The target is an ankyrin repeat domain-containing protein from Burkholderia.

Target sequence: MHDAILEDGSEIFEKVLSWYSSRGVVDDPDINGITPLSSALKFGKVERVERLIDSGANMLSVASNGVTPIKQALYCLEGEDVAISELDVLFKKGIAVSSSEIQDLVESAVFLGKKKVSKWIEDNVRLG

Starting nanobody, numbered sequentially along the chain: EVQLVESGGGLVQAGGSLRLSCVASGITVSTADLAWYRQPPGNERDWVATIVGEYINYADSVKGRFTVSRDNAKNTLYLQMNSLEPEDTATYYCWDHRNKIWGQGTLVTVSS

Predicted complex (target, then binder):
């Protein structure tokens, strides 16, 4: 599953996703404890993030390094616009986060110097 | 117990350079999520620079003039400040983001 996240062709990704989904193992971590969802978020594969969630990936899963999917979107290796797209997908899919978790996300965006992300969170995510 | 101790501040002429140090204990600088912040007199604390693994980022106001680095053997974070301007006058703080710990700060005064 994890190798398929980085493949250029969506056909390969969809075949592998179908196989994992049919076996109820869409969240199976790699040898480092990283879930497919966390990997897709890290590498900015926004469409694949959405497909994984729609196939039952747990948006509240915690990687072995303690990083949640919402934090992993913030640490995306692509630019701020991709990180915003990933956060938008998570929130639109109904990720359950507390107001304190949202404030920590804003603080972390500021800490990383990701101004577009921090402003987007403040403008688009309800605190409360 | 996590502790961060800043040093290297002082009075410097505009156009000058300083290197600030942040000596850490209770964490390993090479793996920590660290930043420099500064508080100008009578103002709020502003973000300056962050280093997390290979990720490094700077505030627009200091890009090209300031450089953050680590010395893992000394467990120390550095801020090299070049081409200093009077608006760089502030108390500079080291921040450990995971543990939410501030250092006590070191005062930098840039005179014209």
């Amino acid at each position: 599953m994890h190798d398929a996240i980085l493949e250029d062709g969506s056909e390969i990704f969809e075949k592998v996703l179908s196989w994992y989904s049919s076996r109820g193992v869409v969240d199976d971590p790699d040898i480092n404890g990283i879930t497919p969802l966390s990997s897709a978020l890290k590498f900015g594969k926004v469409e694949r993030v959405e497909r994984l969630i729609d196939s039952g990936a747990n948006m509240l899963s915690v990687a072995s390094n303690g990083v949640t999917p919402i934090k992993q979107a913030l640490y995306c290796l692509e630019g701020e616009d991709v990180a915003i797209s990933e956060l938008d997908v998570l929130f639109k899919k109904g990720i359950a986060v507390s107001s304190s978790e949202i404030q920590d996300l804003v603080e972390s965006a500021v800490f990383l110097g990701k101004k577009k992300v921090s402003k987007w969170i403040e403008d688009n995510v309800r605190l409360g | 117990e996590v502790q961060l101790v800043e040093s290297g501040g002082g009075l410097v002429q505009a156009g000058g350079s300083l290197r600030l140090s942040c000596v850490a204990s209770g964490i390993t600088v090479s793996t920590a999520d660290l930043a420099w912040y500064r508080q100008p007199p009578g103002n709020e604390r502003d973000w300056v620079a962050t280093i997390v693994g290979e990720y490094i980022n700077y505030a627009d106001s200091v890009k090209g003039r300031f450089t953050v680095s680590r010395d893992n053997a000394k467990n120390t974070l550095y801020l090299q400040m070049n081409s200093l301007e009077p608006e760089d006058t502030a108390t500079y703080y080291c921040w450990d983001h995971r543990n939410k710990i501030w250092g006590q700060g070191t005062l930098v005064t840039v005179s014209s």

All structures and binding effects described here are computed predictions, and none has been measured.

What happens when the nanobody takes Leu34 to Met in CDR1 and Thr50 to Trp in CDR2? The candidate is a far poorer predicted binder than its parent, the starting design. Leu34 only grazes the target's Phe111, but Thr50 hydrogen bonds to that residue's backbone and rests against target Phe111 and Leu112. The new complex cannot be modelled reliably, perhaps because tryptophan is too bulky for threonine's place.

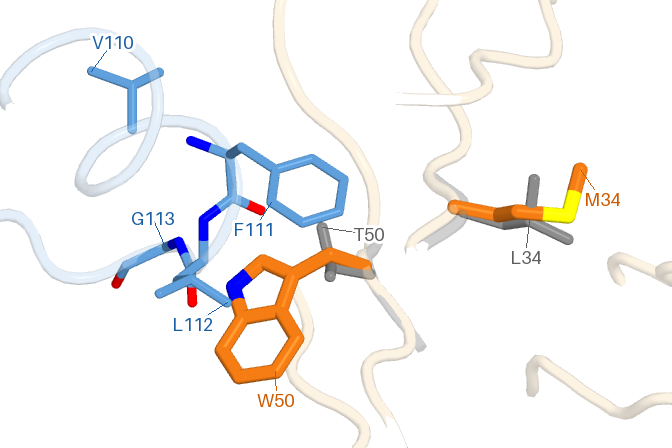
Thr50 to Trp and Leu34 to Met are overlaid on the parent's pose near target Phe111 and Leu112, with old side chains gray, new ones orange and target residues blue. In every panel, a dashed line is a polar contact in that particular model; some don't hold up in repeat predictions, and the text doesn't count them.

How do Asp33 to Leu and Ala35 to Phe fare in CDR1? They are predicted to be strongly deleterious. Both original residues touch the target's Phe111, and no dependable binding arrangement emerges once they are replaced. Greasy side chains often suit an aromatic neighbor, but a ring in place of alanine's methyl group may take the space Phe111 needs.

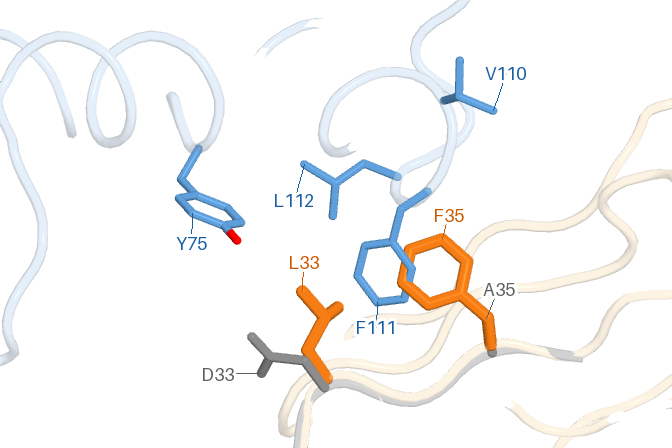
Asp33 to Leu and Ala35 to Phe are overlaid on the parent's pose near target Tyr75 and Phe111.

What about Ala35 to Asn with Tyr55 to Asp in CDR2? This pair is expected to reduce affinity sharply. In the parent, Tyr55 lies against target Leu112 and Lys114 and hydrogen bonds to the Leu112 backbone. Aspartate offers neither its reach nor its ring, while asparagine puts a larger, polar group beside target Phe111. Either could explain why the candidate's placement is uncertain.

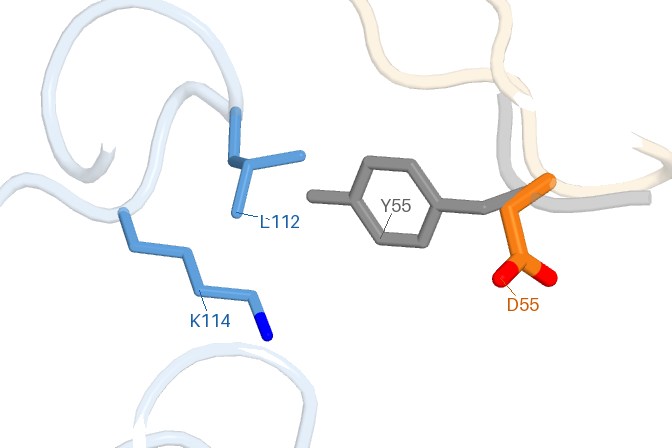
Tyr55 to Asp is overlaid on the parent's pose beside target Leu112 and Lys114.

What comes of Asp33 to Ala together with Trp95 to Leu in CDR3? The substitutions are predicted to destabilize the complex. Both shrink side chains that touch the target's Phe111, and the resulting model is too uncertain to show new contacts. A plausible cost is the loss of tryptophan's broad aromatic face.

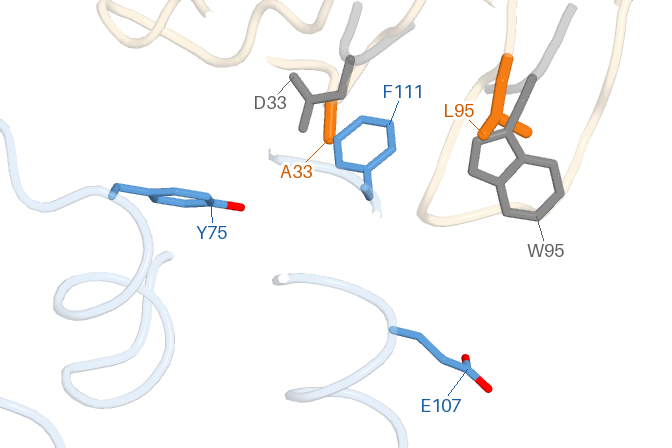
Asp33 to Ala and Trp95 to Leu are shown with target Tyr75, Glu107 and Phe111.

How does CDR1 respond to Leu34 to Gln and Ala35 to Met? The candidate is a much poorer predicted binder, with no well-defined position on the target. Enlarging Ala35 may again crowd target Phe111. However, position 34 usually points into a nanobody's core, so a polar glutamine there could also be responsible.

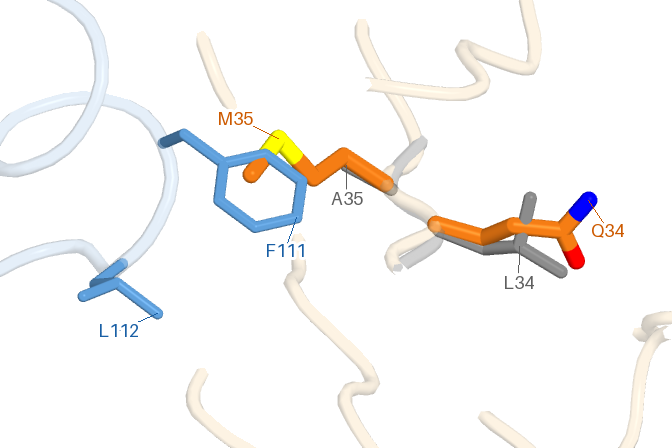
Ala35 to Met and Leu34 to Gln are overlaid on the parent's pose near target Phe111 and Leu112.

What is the effect of Asp33 to Tyr with Thr50 to Phe? It is predicted to be severely deleterious. Large rings replace compact residues bordering the target's Phe111, and phenylalanine lacks the hydroxyl with which threonine can hydrogen bond. No convincing complex is found, so crowding is only a likely explanation. The starting design remains the parent.

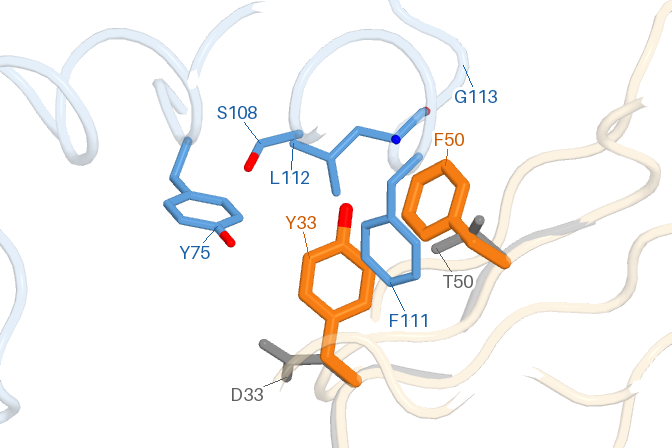
Asp33 to Tyr and Thr50 to Phe are overlaid on the parent's pose near target Phe111 and Leu112.

What happens with Leu34 to Met and, in CDR2, Asn57 to Phe? The pair is expected to enhance affinity, and this candidate becomes the parent. Met34 grazes target Phe111 just as leucine did. Asn57 had hydrogen bonded to the backbone of target Leu112 and Gly113, whereas Phe57 nestles against Tyr75, Leu112 and Lys114, probably covering more nonpolar surface.

The surrounding interface shifts too. The binder's Val52 gains contact with target Tyr75 and Leu112, and its Glu54 forms a salt bridge with target Lys42. Binder Tyr55 gives up its Leu112 hydrogen bond and now meets target Lys42, Tyr75 and Leu77, hydrogen bonding to Gln72. In the framework, Trp47 loses side-chain contact with target Phe111, and Asp60 loses its salt bridge to target Lys115.

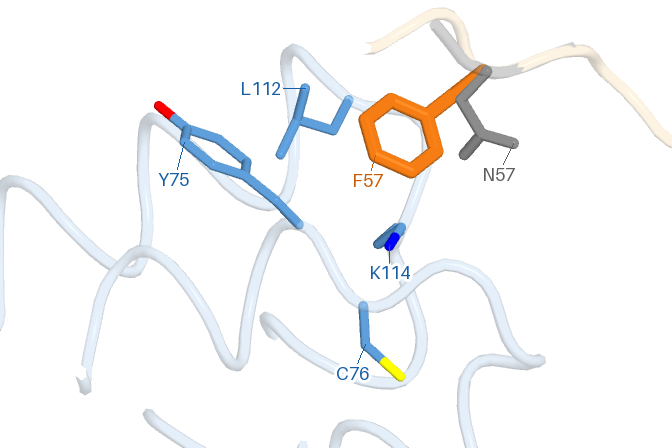
Asn57 to Phe is shown among target Tyr75, Leu112 and Lys114, with the old binder overlaid on the new pose.

How do Tyr55 to Met and Phe57 to Leu compare with this parent? They are predicted to destabilize the complex greatly, and its geometry becomes unclear. Both remain hydrophobic, but the rings that lay against target Tyr75 are gone, as is tyrosine's hydrogen bond to target Gln72. Shape seems to matter here as well as greasiness.

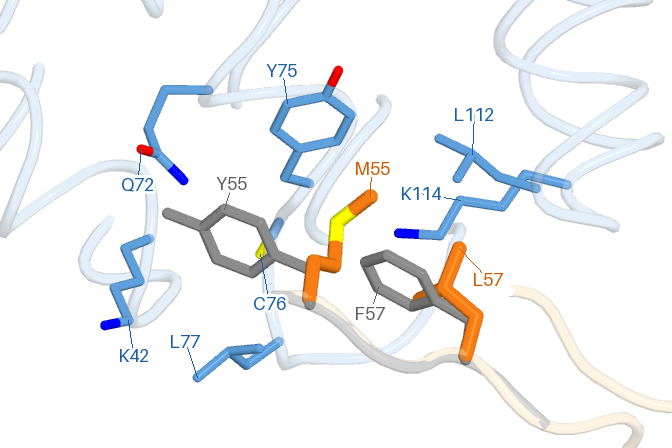
Phe57 to Leu and Tyr55 to Met are overlaid on the parent's pose near target Gln72, Tyr75 and Leu112.

And Phe57 to Leu paired with His97 to Asn in CDR3? This is a far poorer predicted binder. In the parent, His97 touches target Phe111, while Phe57 spans target Tyr75, Leu112 and Lys114. The candidate has no trustworthy pose to compare. Leu57 is shared with the previous candidate, which casts suspicion on it without isolating it.

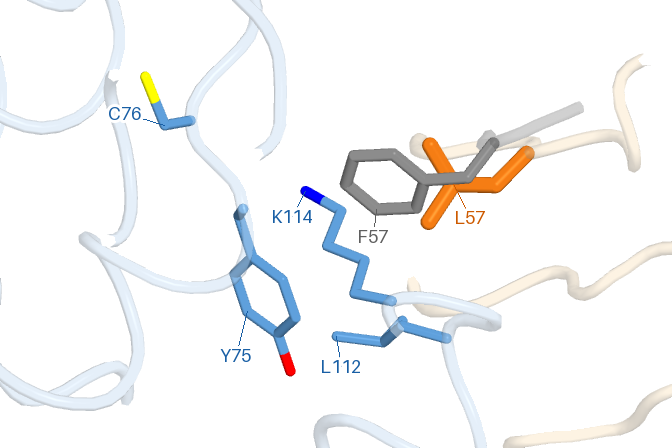
Phe57 to Leu is shown with target Tyr75, Leu112 and Lys114.

What do Val52 to Met and Glu54 to Asp do in CDR2? They are expected to reduce affinity greatly, and the nanobody cannot be placed with confidence. Val52 sits where target Tyr75, Phe111 and Leu112 meet, a spot that methionine may overfill. Aspartate keeps glutamate's charge but may be too short to reach target Lys42.

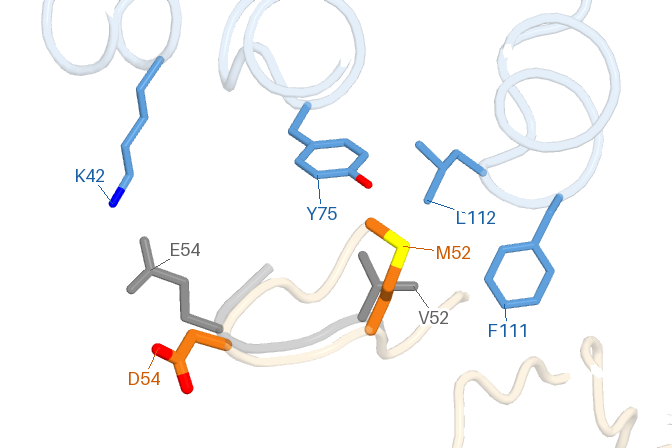
Val52 to Met and Glu54 to Asp are shown with target Lys42, Tyr75, Phe111 and Leu112.

What if Glu54 to Asp comes with Tyr55 to Leu? The combination is predicted to be deleterious. Asp54 makes no lasting contact with the target, so the Lys42 salt bridge disappears. Leu55 still touches target Tyr75, but loses tyrosine's contacts with Lys42 and Leu77 and its hydrogen bond to Gln72. Both replacements appear to lack reach.

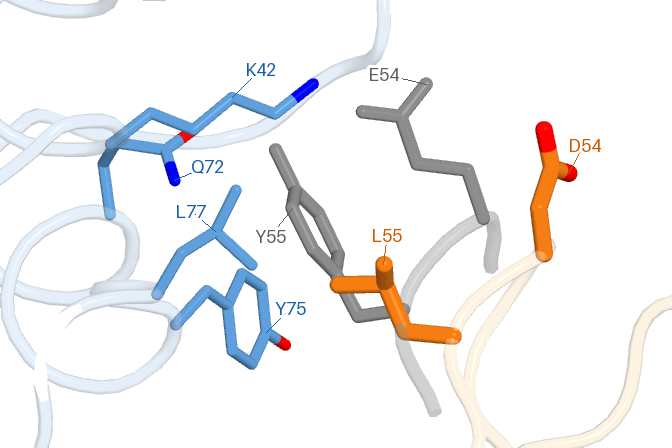
Tyr55 to Leu and Glu54 to Asp are shown with target Lys42, Gln72, Tyr75 and Leu77.

How does the parent take Met34 to Leu and Val52 to Ile? The result is a poorer predicted binder. Position 34 brushes target Phe111 either way. Ile52 keeps valine's contacts with target Tyr75 and Phe111 but loses Leu112, despite being larger. That suggests a worse fit, although the return to Leu34 may contribute.

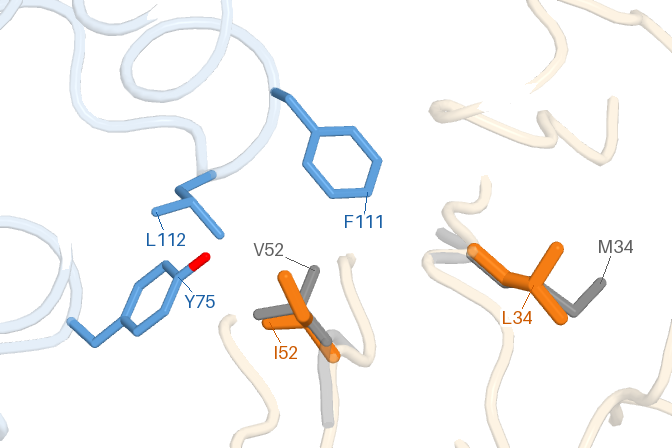
Val52 to Ile and Met34 to Leu are shown with target Tyr75, Phe111 and Leu112.

What follows from Val52 to Ile with Tyr55 to Asn? These substitutions are predicted to destabilize the complex severely, leaving no credible pose. Isoleucine enlarges the residue beside target Phe111 and Leu112. Asparagine can hydrogen bond, but it probably cannot cover target Tyr75 and Leu77 while reaching Gln72, as tyrosine does.

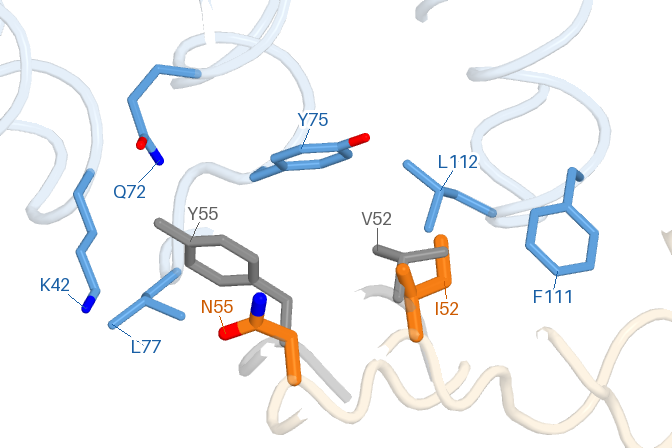
Val52 to Ile and Tyr55 to Asn are shown with target Gln72, Tyr75, Leu77 and Leu112.

What about Val29 to Ile in CDR1 alongside Phe57 to Asn? The pair is expected to reduce affinity. Position 29 has no steady hold on the target in either form. Asn57 trades phenylalanine's nonpolar contacts for a hydrogen bond to the target's Leu112 backbone, and the interface drifts toward its starting arrangement. Binder Tyr55 returns to target Leu112 and His97 hydrogen bonds to target Ser108, while Val52 leaves Leu112 and both Glu54 and Tyr55 leave target Lys42. Since Met34 is still present, Phe57 looks like the main source of the earlier gain.

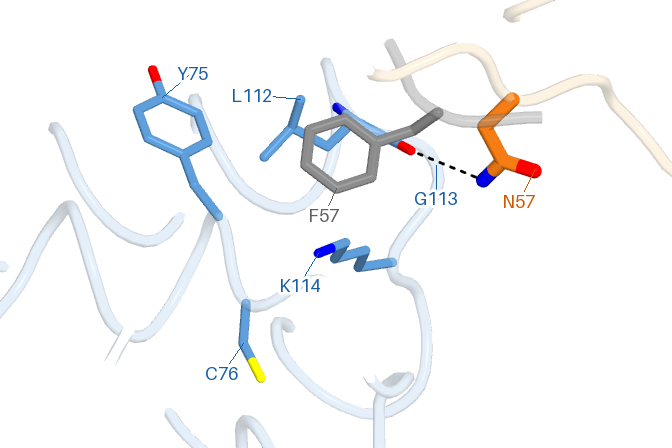
Phe57 to Asn is shown with target Tyr75, Leu112, Gly113 and Lys114.

How do Asp33 to Asn in CDR1 and Gly53 to His in CDR2 fare? They are predicted to be beneficial, and both pass into the new parent. Asn33 touches target Phe111 as aspartate did. Gly53 had no side chain and no steady contact, whereas His53 leans on target Val67 and Tyr75. This added surface is the likelier explanation, though the substitutions are not tested separately.

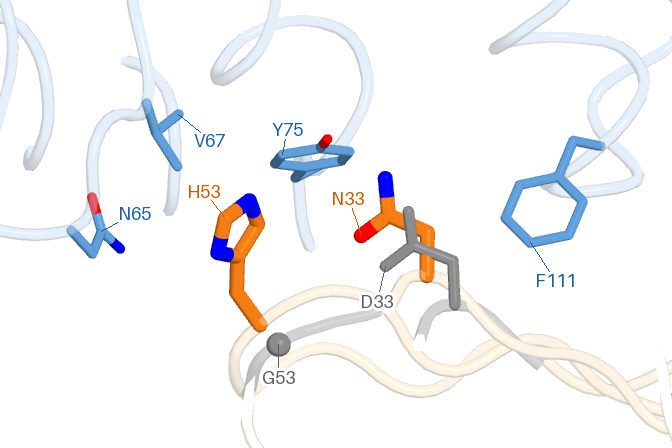
Gly53 to His and Asp33 to Asn are shown with target Val67, Tyr75 and Phe111.

What is the result of Val52 to Leu with Glu54 to Asp? The candidate is a much poorer predicted binder, and its docking is unresolved. Leucine is longer than valine and branches differently, which may not suit the junction of target Tyr75, Phe111 and Leu112. The shorter Asp54 again puts the Lys42 salt bridge at risk.

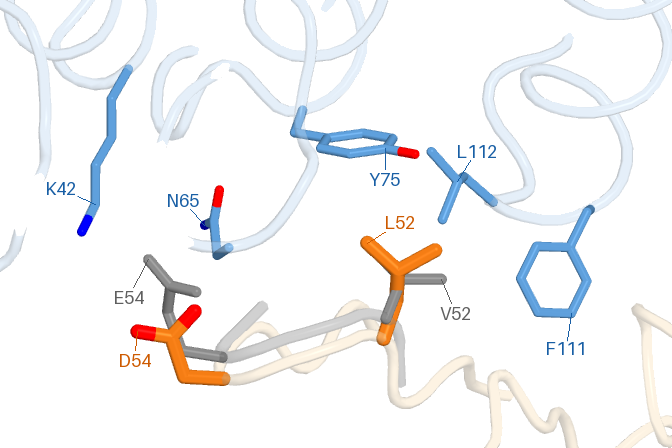
Val52 to Leu and Glu54 to Asp are shown with target Lys42, Tyr75, Phe111 and Leu112.

How do Ala35 to Val and Tyr55 to Trp turn out? They are predicted to be strongly deleterious, with no reliable complex to inspect. Even valine may be too large beside target Phe111. Tryptophan keeps an aromatic surface for target Tyr75, but it is wider than tyrosine and lacks the hydroxyl suited to target Gln72.

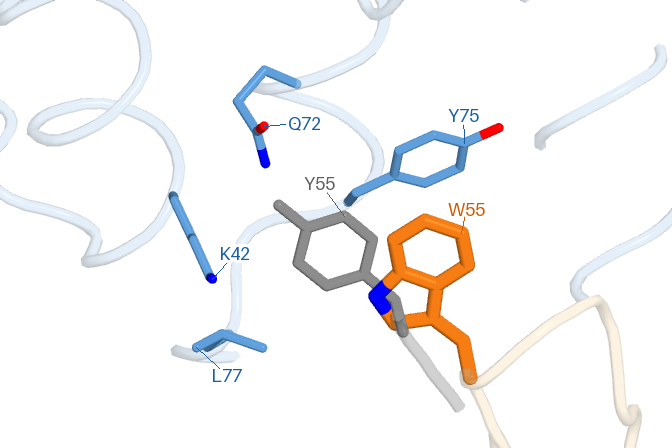
Tyr55 to Trp is shown with target Lys42, Gln72, Tyr75 and Leu77.

What happens with Asn33 to Asp and His97 to Asn? The pair is predicted to stabilize the complex, and both are kept. Each position touches target Phe111 before and after, so the contacts do not explain the gain. The result does show that Asn97 can be accommodated, which points to Leu57 as the problem when those two appeared together.

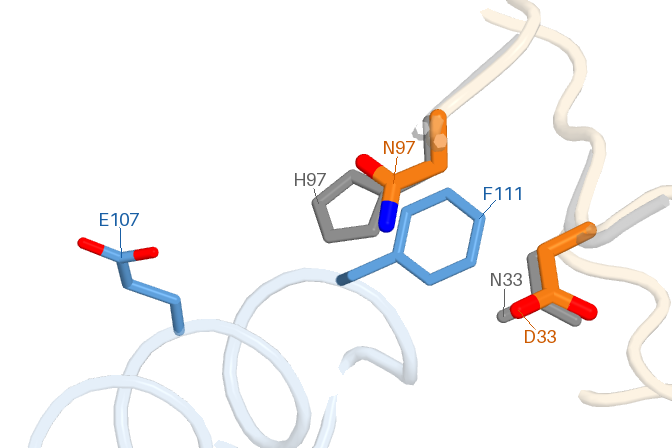
His97 to Asn and Asn33 to Asp are shown with target Glu107 and Phe111.

This candidate is the best overall and a far better predicted binder than the start, although its interface is modelled with only moderate confidence. It carries Leu34 to Met, Gly53 to His, Asn57 to Phe and His97 to Asn, with position 33 back at aspartate.

Final sequence: EVQLVESGGGLVQAGGSLRLSCVASGITVSTADMAWYRQPPGNERDWVATIVHEYIFYADSVKGRFTVSRDNAKNTLYLQMNSLEPEDTATYYCWDNRNKIWGQGTLVTVSS

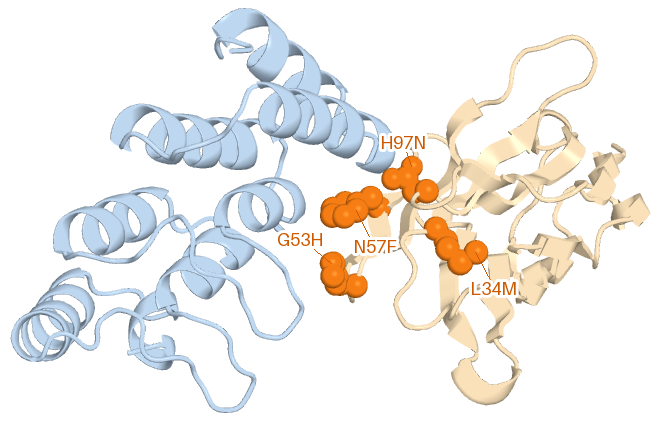
The final complex is shown with the target pale blue, the binder pale orange and side chains that differ from the start as orange spheres.

The predictions favor a binder that closely surrounds the target's helical Phe111. Binder Asp33, Ala35, Thr50, Val52, Trp95 and Asn97 all touch it, while Trp47 and Thr50 hydrogen bond to its backbone. Small residues seem to suit 35, 50 and 52, with a short polar side chain at 33 and a broad ring at 95.

They also favor rings in CDR2 around the target's Tyr75: His53 reaching to target Val67, Phe57 bridging to Leu112 and Lys114, and Tyr55 covering Lys42 and Leu77 while hydrogen bonding to Gln72. Glutamate looks preferable to aspartate at 54, though its salt bridge is not a steady feature of the final model.

The changes to avoid are enlarging binder positions 35, 50 or 52, replacing Tyr55, and removing the ring at 57. Because substitutions always come in pairs here, these preferences are inferences from recurring patterns in predicted binding.